# Nanobody variants against a Spiruromorpha MADF domain-containing protein

Target: MAVRNTYTERDERLMWEHVFERLQIGDEAAYKPKGLKLWEDFEATGRTNKTASSLATHFRKAMYDHIEEAKLSMEQQLYIANQLSLPLSKRQQKT

Starting nanobody, numbered sequentially along the chain: QVQLQESGGGLVQAGGSLRLSCAAAGRTSSILSMGWFRQAPGKEREFVGTMFWSSGSTYYADSVKGRFIISRDNAKNTVYLQMNSLKPEDTAVYYCAASLSLSTSGRPKNYWGQGTQVTVSS

Backbone model:
Amino acid sequence: MAVRNTYTERDERLMWEHVFERLQIGDEAAYKPKGLKLWEDFEATGRTNKTASSLATHFRKAMYDHIEEAKLSMEQQLYIANQLSLPLSKRQQKT
Amino acid sequence: QVQLQESGGGLVQAGGSLRLSCAAAGRTSSILSMGWFRQAPGKEREFVGTMFWSSGSTYYADSVKGRFIISRDNAKNTVYLQMNSLKPEDTAVYYCAASLSLSTSGRPKNYWGQGTQVTVSS
């Protein structure tokens, strides 16, 4: 193994920002963010030393269900949740 | 259905400024954000920045922070990109985009303008 598979808050912020930016562009891969294609595109940007397979697995297992914990603005979280039909947390909702 | 029309592209010297405009027409009530992308020859489209429509809050790619400013016309569905301190690497076709809500069209839809060329000479 050339690189240990540790994910930092910076890594996860960049991954969420990637999801946000690709949804803005209308990239079909961003509507299936647990798949491999989105993360192959992210790996190609060179902003991380992680493989696409590692990124996809980490996103699916550790991040997808936790949008409310993402290091993004509230507007970015709400945008992603709306585009991907994700459930909103009570803190994200206006009750 | 949303139609977007960019304008304001052109040739500018390095260090100069240019302002792009994008007017939205049609069924604009579902717009969540309007923003800008660019594509240089041989490169993938790159996110530049966006403005969330209801709040006016902005988000920028790191490569343009502090140089580019997104604003809007309060009376119109129009967004602007003020590009300052331009560099040759900013040369690209710039596209305006609008992102719409899921509930309006079933599936989220993004609409694009035709693009406007910005060329920064040294």

All structures and binding effects here are computed, not measured.

## L32I/S33G

Next to the starting design, the L32I/S33G variant is predicted to bind worse. In CDR1, Leu32 originally rests against target Tyr79, while Ser33 grazes target Gln24 and Tyr79. The variant cannot be placed reliably, so I can't separate the effects of new branching at 32 and a missing side chain at 33.

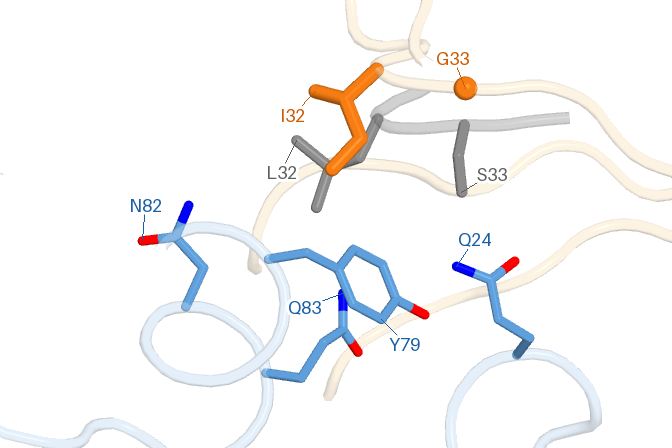
L32I/S33G near target Gln24, Tyr79, Asn82 and Gln83, with old side chains gray, new ones orange and target residues blue. Each close-up shows one of several predicted models, with close polar atoms joined by dashes; the discussion ignores those that don't recur across predictions.

## L102T

The L102T variant shows improved predicted binding. Leu102 in CDR3 only brushes target Asn82 and Ser85. Thr102 hydrogen-bonds with Asn82 through backbone groups and lies against target Gln83, and binder Leu32 also reaches Asn82. A smaller, polar residue probably lets the loop settle against this polar patch. This becomes the running best.

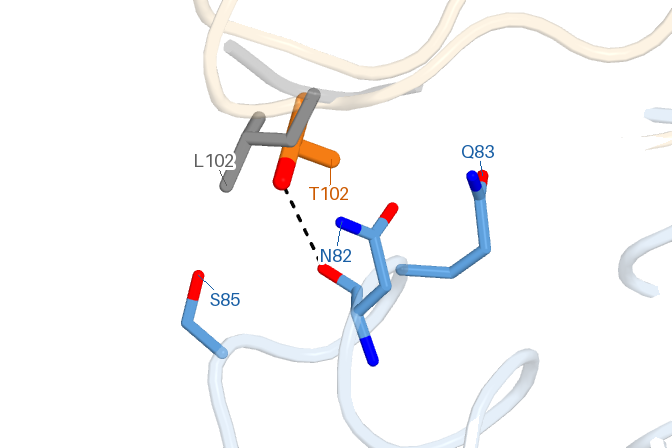
L102T beside target Asn82, Gln83 and Ser85.

## S33D/Y59Q

My guess from the modelling is that S33D/Y59Q greatly weakens binding. In the running best, Ser33 hydrogen-bonds to target Gln24, and CDR2's Tyr59 covers target Phe20, Glu21 and Gln76, hydrogen-bonding to Glu21. No dependable complex emerges. Adding negative charge near an acidic helix and removing the ring could both contribute.

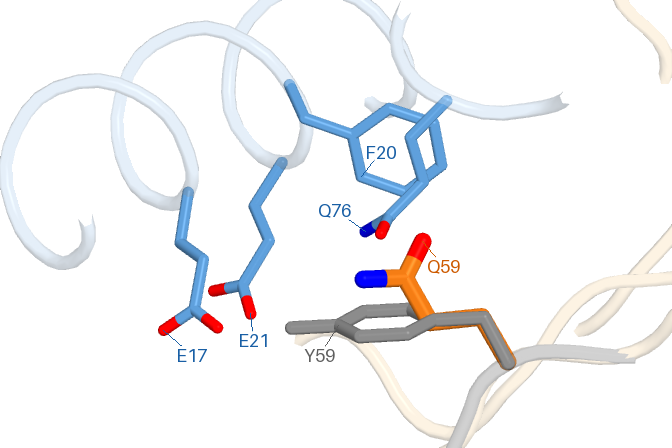
Y59Q laid onto the earlier pose, with target Glu17, Phe20, Glu21 and Gln76.

## F52K/S99D

Relative to the running best, F52K/S99D is expected to weaken the association sharply. Phe52 in CDR2 sits against target Phe20, Glu75 and Gln76, and Ser99 in CDR3 hydrogen-bonds to target Tyr79. The variant's placement is uncertain, but charges near these rings may be costly to strip of water.

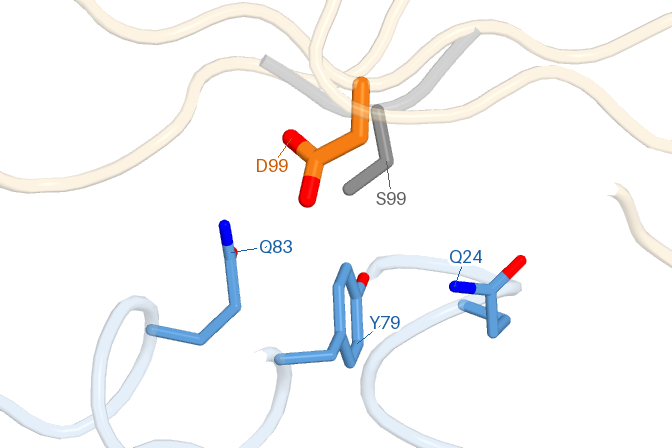
S99D laid onto the earlier pose, with target Gln24, Tyr79 and Gln83.

## S33T/N110T

The modelled complex with S33T/N110T is likely tighter than with the running best. Thr33 keeps serine's hydrogen bond to target Gln24 and adds contact with target Tyr79, plausibly through its methyl group. In CDR3, Thr110 keeps asparagine's bond to the Gln24 backbone but gives up the one to target Tyr31. Either change could be responsible, and both carry forward.

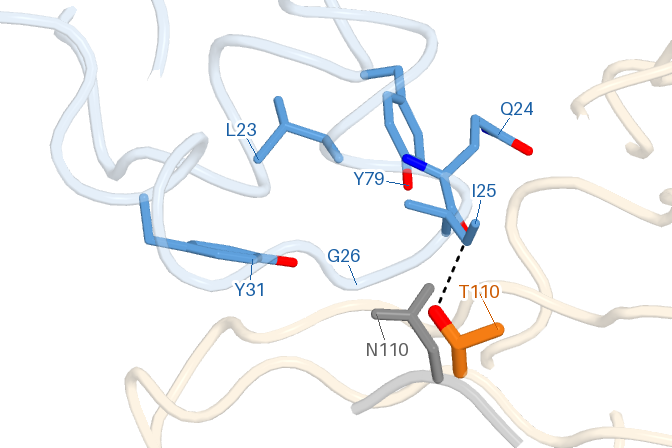
N110T with target Leu23, Gln24, Ile25, Gly26, Tyr31 and Tyr79.

## S101Y

Next to the running best, the S101Y variant is predicted to bind worse. Ser101 in CDR3 hydrogen-bonds to target Asn82, which the tyrosine hardly reaches. Binder Leu32, Thr33 and Thr50 each lose contact, and framework Asp62 and Lys65 approach like charges on target Glu17 and Arg13. In this setting, the ring seems to shift the binder without finding a partner.

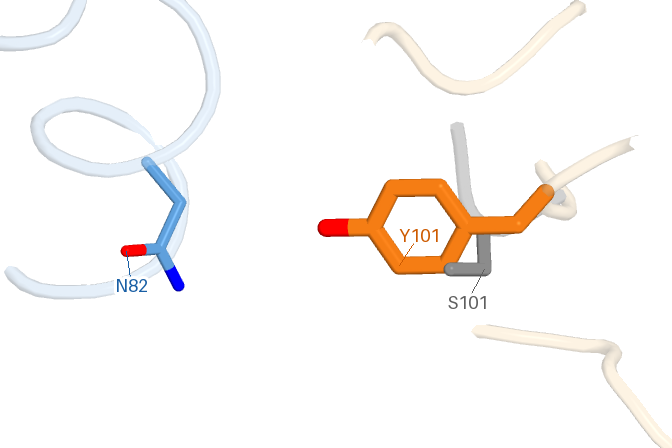
S101Y near target Asn82, with the old binder laid onto the new pose.

## T104G

The T104G variant shows essentially unchanged predicted binding. Neither threonine nor glycine at this CDR3 position keeps in touch with the target, so there is little to lose. Thr104 stays.

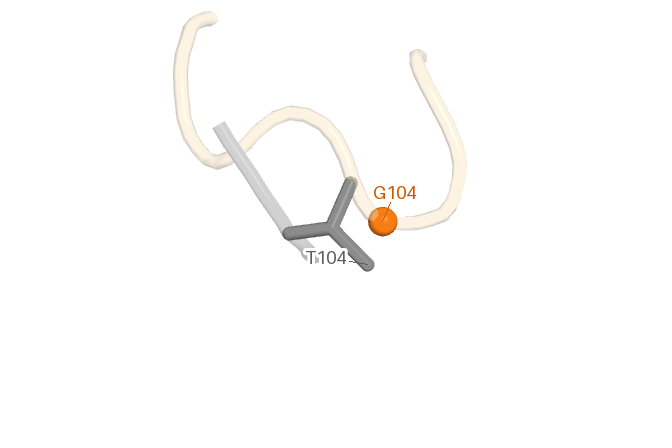
T104G, with no target residue close enough to draw.

## S99Q/S101Y

Going by the model, I expect S99Q/S101Y to strengthen binding. Gln99 retains serine's hydrogen bond to target Tyr79, and its longer side chain lies along target Gln24 and bonds to the backbone of Leu23 and Gln24. Tyr101 now hydrogen-bonds to target Gln83, replacing serine's bond to Asn82. Binder Tyr59 also picks up target Ser73.

Since S101Y alone is unfavorable, Gln99 makes the difference, perhaps by bridging the two target helices. Whether it needs Tyr101 is untested. The pair becomes the running best.

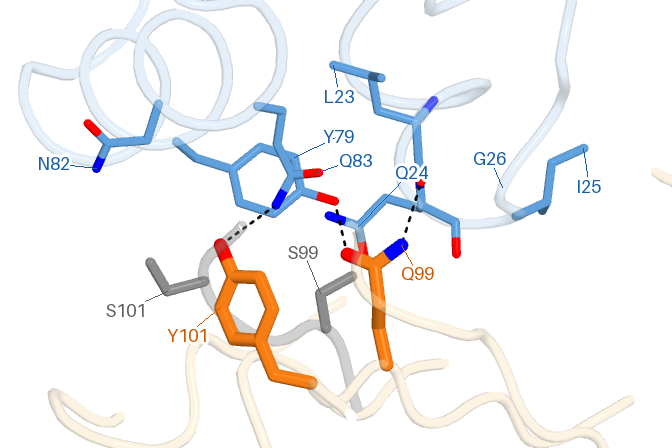
S99Q/S101Y with target Leu23, Gln24, Ile25, Gly26, Tyr79, Asn82 and Gln83.

## T50Y/T110N

Relative to the running best, T50Y/T110N weakens the computed association. Thr50 in CDR2 touches target Phe20 and hydrogen-bonds to target Gln24, whereas Tyr50 merely leans on Gln24. Asn110 still meets target Ile25 but loses threonine's bond to the Gln24 backbone, as does binder Gln99. The disrupted network around Gln24 is a likely cause.

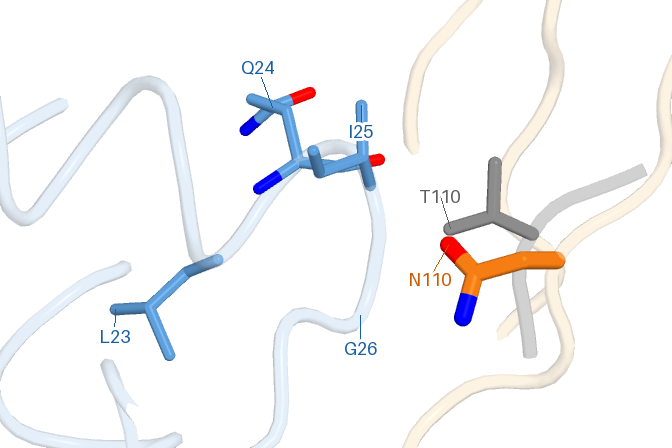
T110N with target Leu23, Gln24, Ile25 and Gly26.

## F52G/Y59R

The complex with F52G/Y59R is predicted to be far looser than with the running best. Phe52 spans target Phe20, Glu75, Gln76 and Tyr79, while Tyr59 hydrogen-bonds to target Ser73 and Glu75. The variant has no trustworthy placement. Removing both rings probably strips too much surface from CDR2, even though arginine complements the nearby acids.

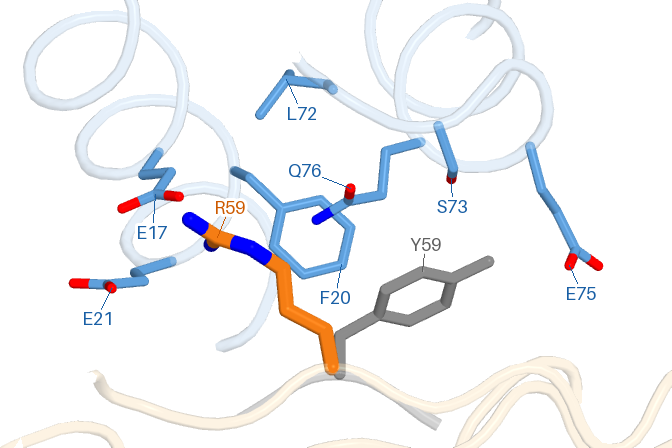
Y59R laid onto the earlier pose, with target Glu17, Phe20, Glu21, Leu72, Ser73, Glu75 and Gln76.

## T33S

Next to the running best, the T33S variant is expected to bind about equally well. Both residues hydrogen-bond to target Gln24, which suggests that the methyl group adds little at this stage. Thr33 stays.

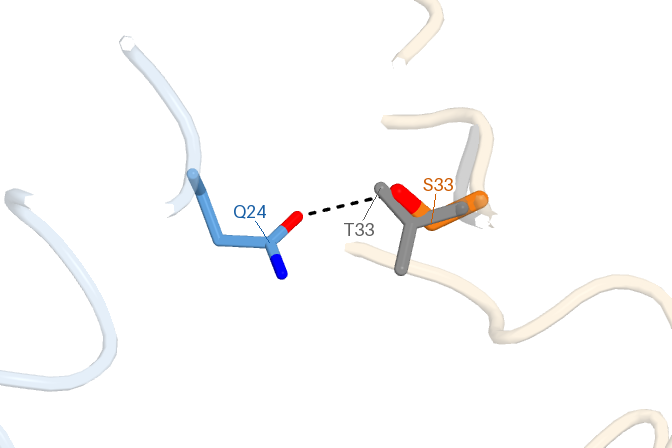
T33S beside target Gln24.

## F52Y/Y101F

The F52Y/Y101F variant shows greatly reduced predicted binding. Tyr52 gains a hydrogen bond to the backbone of target Glu75 but loses phenylalanine's contact with target Phe20 and Gln76. Phe101, lacking the hydroxyl that bonds to target Gln83, has no lasting contact. Either the added hydroxyl or the deleted one could be costly.

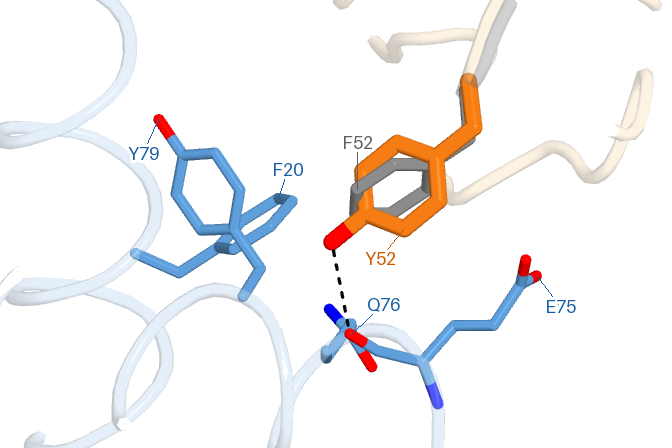
F52Y with target Phe20, Glu75, Gln76 and Tyr79.

## S57D/Y59L

My reading of the prediction is that S57D/Y59L leaves binding about unchanged. In CDR2, Asp57 replaces serine's hydrogen bond to target Glu75 with a like-charge approach. Leu59 gives up tyrosine's hydrogen bonds but nestles against target Phe20 and Gln76, and framework Phe47 also reaches Phe20. Nonpolar contact may offset the polar losses. Neither change is kept.

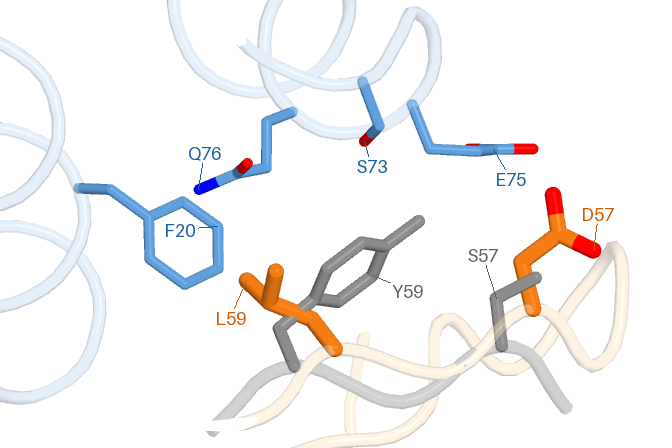
S57D/Y59L with target Phe20, Ser73, Glu75 and Gln76.

## R107T

Relative to the running best, R107T greatly weakens the modelled association. Arg107 in CDR3 forms a salt bridge with target Glu28 and rests on target Tyr31. Threonine keeps the Tyr31 contact but is short and uncharged. With only one change made, the lost salt bridge is the natural explanation.

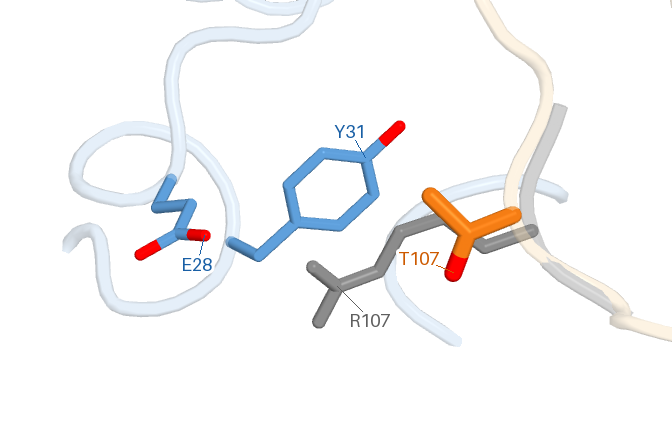
R107T with target Glu28 and Tyr31.

## T50Y/S54K

The computed complex with T50Y/S54K is likely much looser than with the running best. Tyr50 loses threonine's hold on target Phe20 and Gln24, and framework Phe37 also slips off Gln24. Ser54 in CDR2 only skims target Glu75, and Lys54 finds no stable partner. As with T50Y/T110N, I suspect the ring is too bulky for position 50, though it is never tested alone.

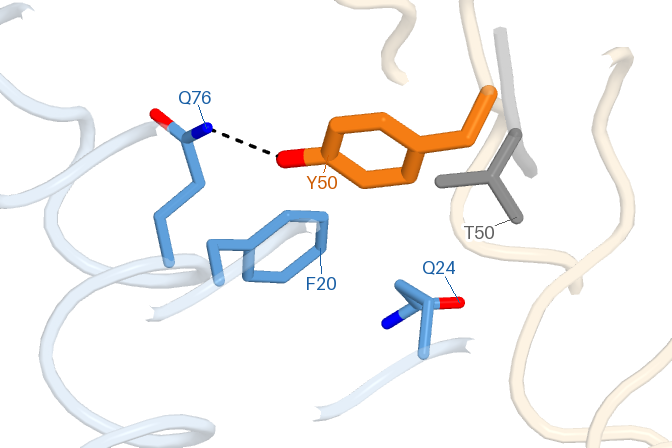
T50Y with target Phe20, Gln24 and Gln76.

## L32Y/S55M

Next to the running best, the L32Y/S55M variant is predicted to bind worse. Tyr32 meets target Tyr79 just as leucine does. In CDR2, Met55 loses serine's hydrogen bond to target Glu75, and elsewhere binder Thr110 leaves target Ile25. Methionine has no hydroxyl to offer the carboxylate, which may account for part of the loss.

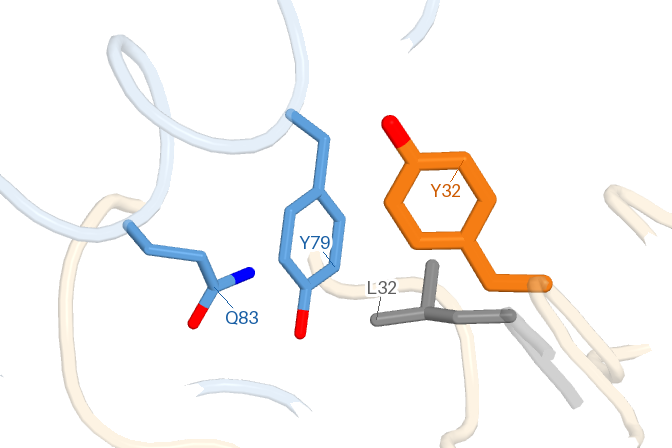
L32Y with target Tyr79 and Gln83.

## F52Q

The F52Q variant shows roughly unchanged predicted binding. Of phenylalanine's target partners, Gln52 keeps only Glu75, and binder Thr33 loses its bond to target Gln24. Binder Tyr59 moves onto target Phe20 and may compensate, but the contacts don't fully explain this tolerance. Phe52 stays.

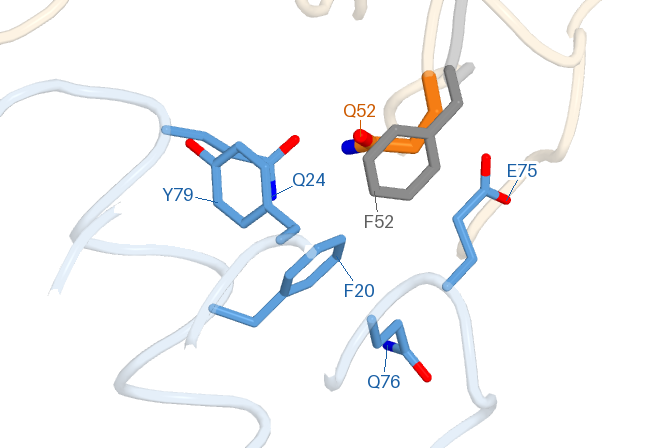
F52Q with target Phe20, Gln24, Glu75, Gln76 and Tyr79.

## F52Y/S54A

My guess from the model is that F52Y/S54A weakens binding considerably. Tyr52 keeps most of phenylalanine's contacts but loses target Gln76, and Ala54 gives up serine's faint touch on target Glu75. Binder Tyr59 trades its bonds to target Ser73 and Glu75 for one to Glu17. Both F52Y variants fare badly while glutamine is tolerated, so the extra length on a rigid ring may be the trouble, although neither variant isolates it.

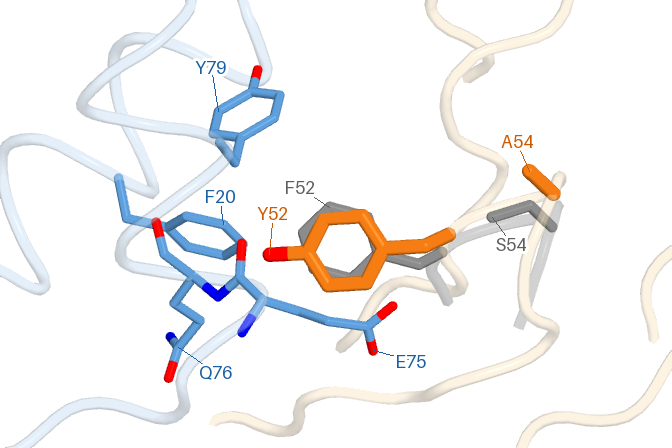
F52Y/S54A with target Phe20, Glu75, Gln76 and Tyr79.

## The overall best design

The best design carries S33T/S99Q/S101Y/L102T/N110T. It has a confidently modelled interface and is predicted to bind far better than the start.

Final sequence: QVQLQESGGGLVQAGGSLRLSCAAAGRTSSILTMGWFRQAPGKEREFVGTMFWSSGSTYYADSVKGRFIISRDNAKNTVYLQMNSLKPEDTAVYYCAAQLYTSTSGRPKTYWGQGTQVTVSS

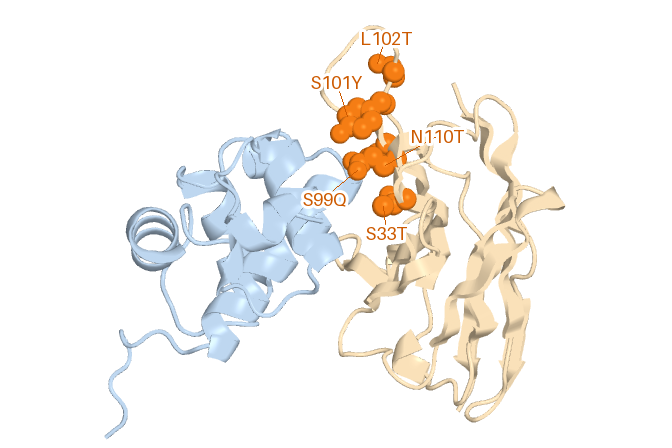
The final complex, with the target pale blue, the binder pale orange and side chains that differ from the start as orange spheres.

## What this target wants

The predictions favor neutral hydrogen-bonding residues around target Gln24: serine or threonine at binder position 33, threonine at 50 and 110, and glutamine at 99, which also reaches target Tyr79. Near target Asn82 and Gln83, they favor Thr102, and accept Tyr101 when Gln99 accompanies it. Binder Arg107, paired with target Glu28, is the clearest single residue to preserve.

Binder Leu32, Phe52 and Tyr59 cover the target face bearing Phe20, Gln76 and Tyr79, with Ser55 and Ser57 bonding to target Glu75. There is some latitude here, since Gln52 is tolerated, as is Leu59 together with Asp57. Framework Phe37 and Trp112 supply nonpolar cover for target Ile25, though neither is varied.

Avoid S101Y on its own and the loss of Arg107's charge. On the weaker evidence of paired changes, the predictions also discourage tyrosine at 50 or 52, charged residues at 33, 52 or 99, and removing both CDR2 rings at 52 and 59 together.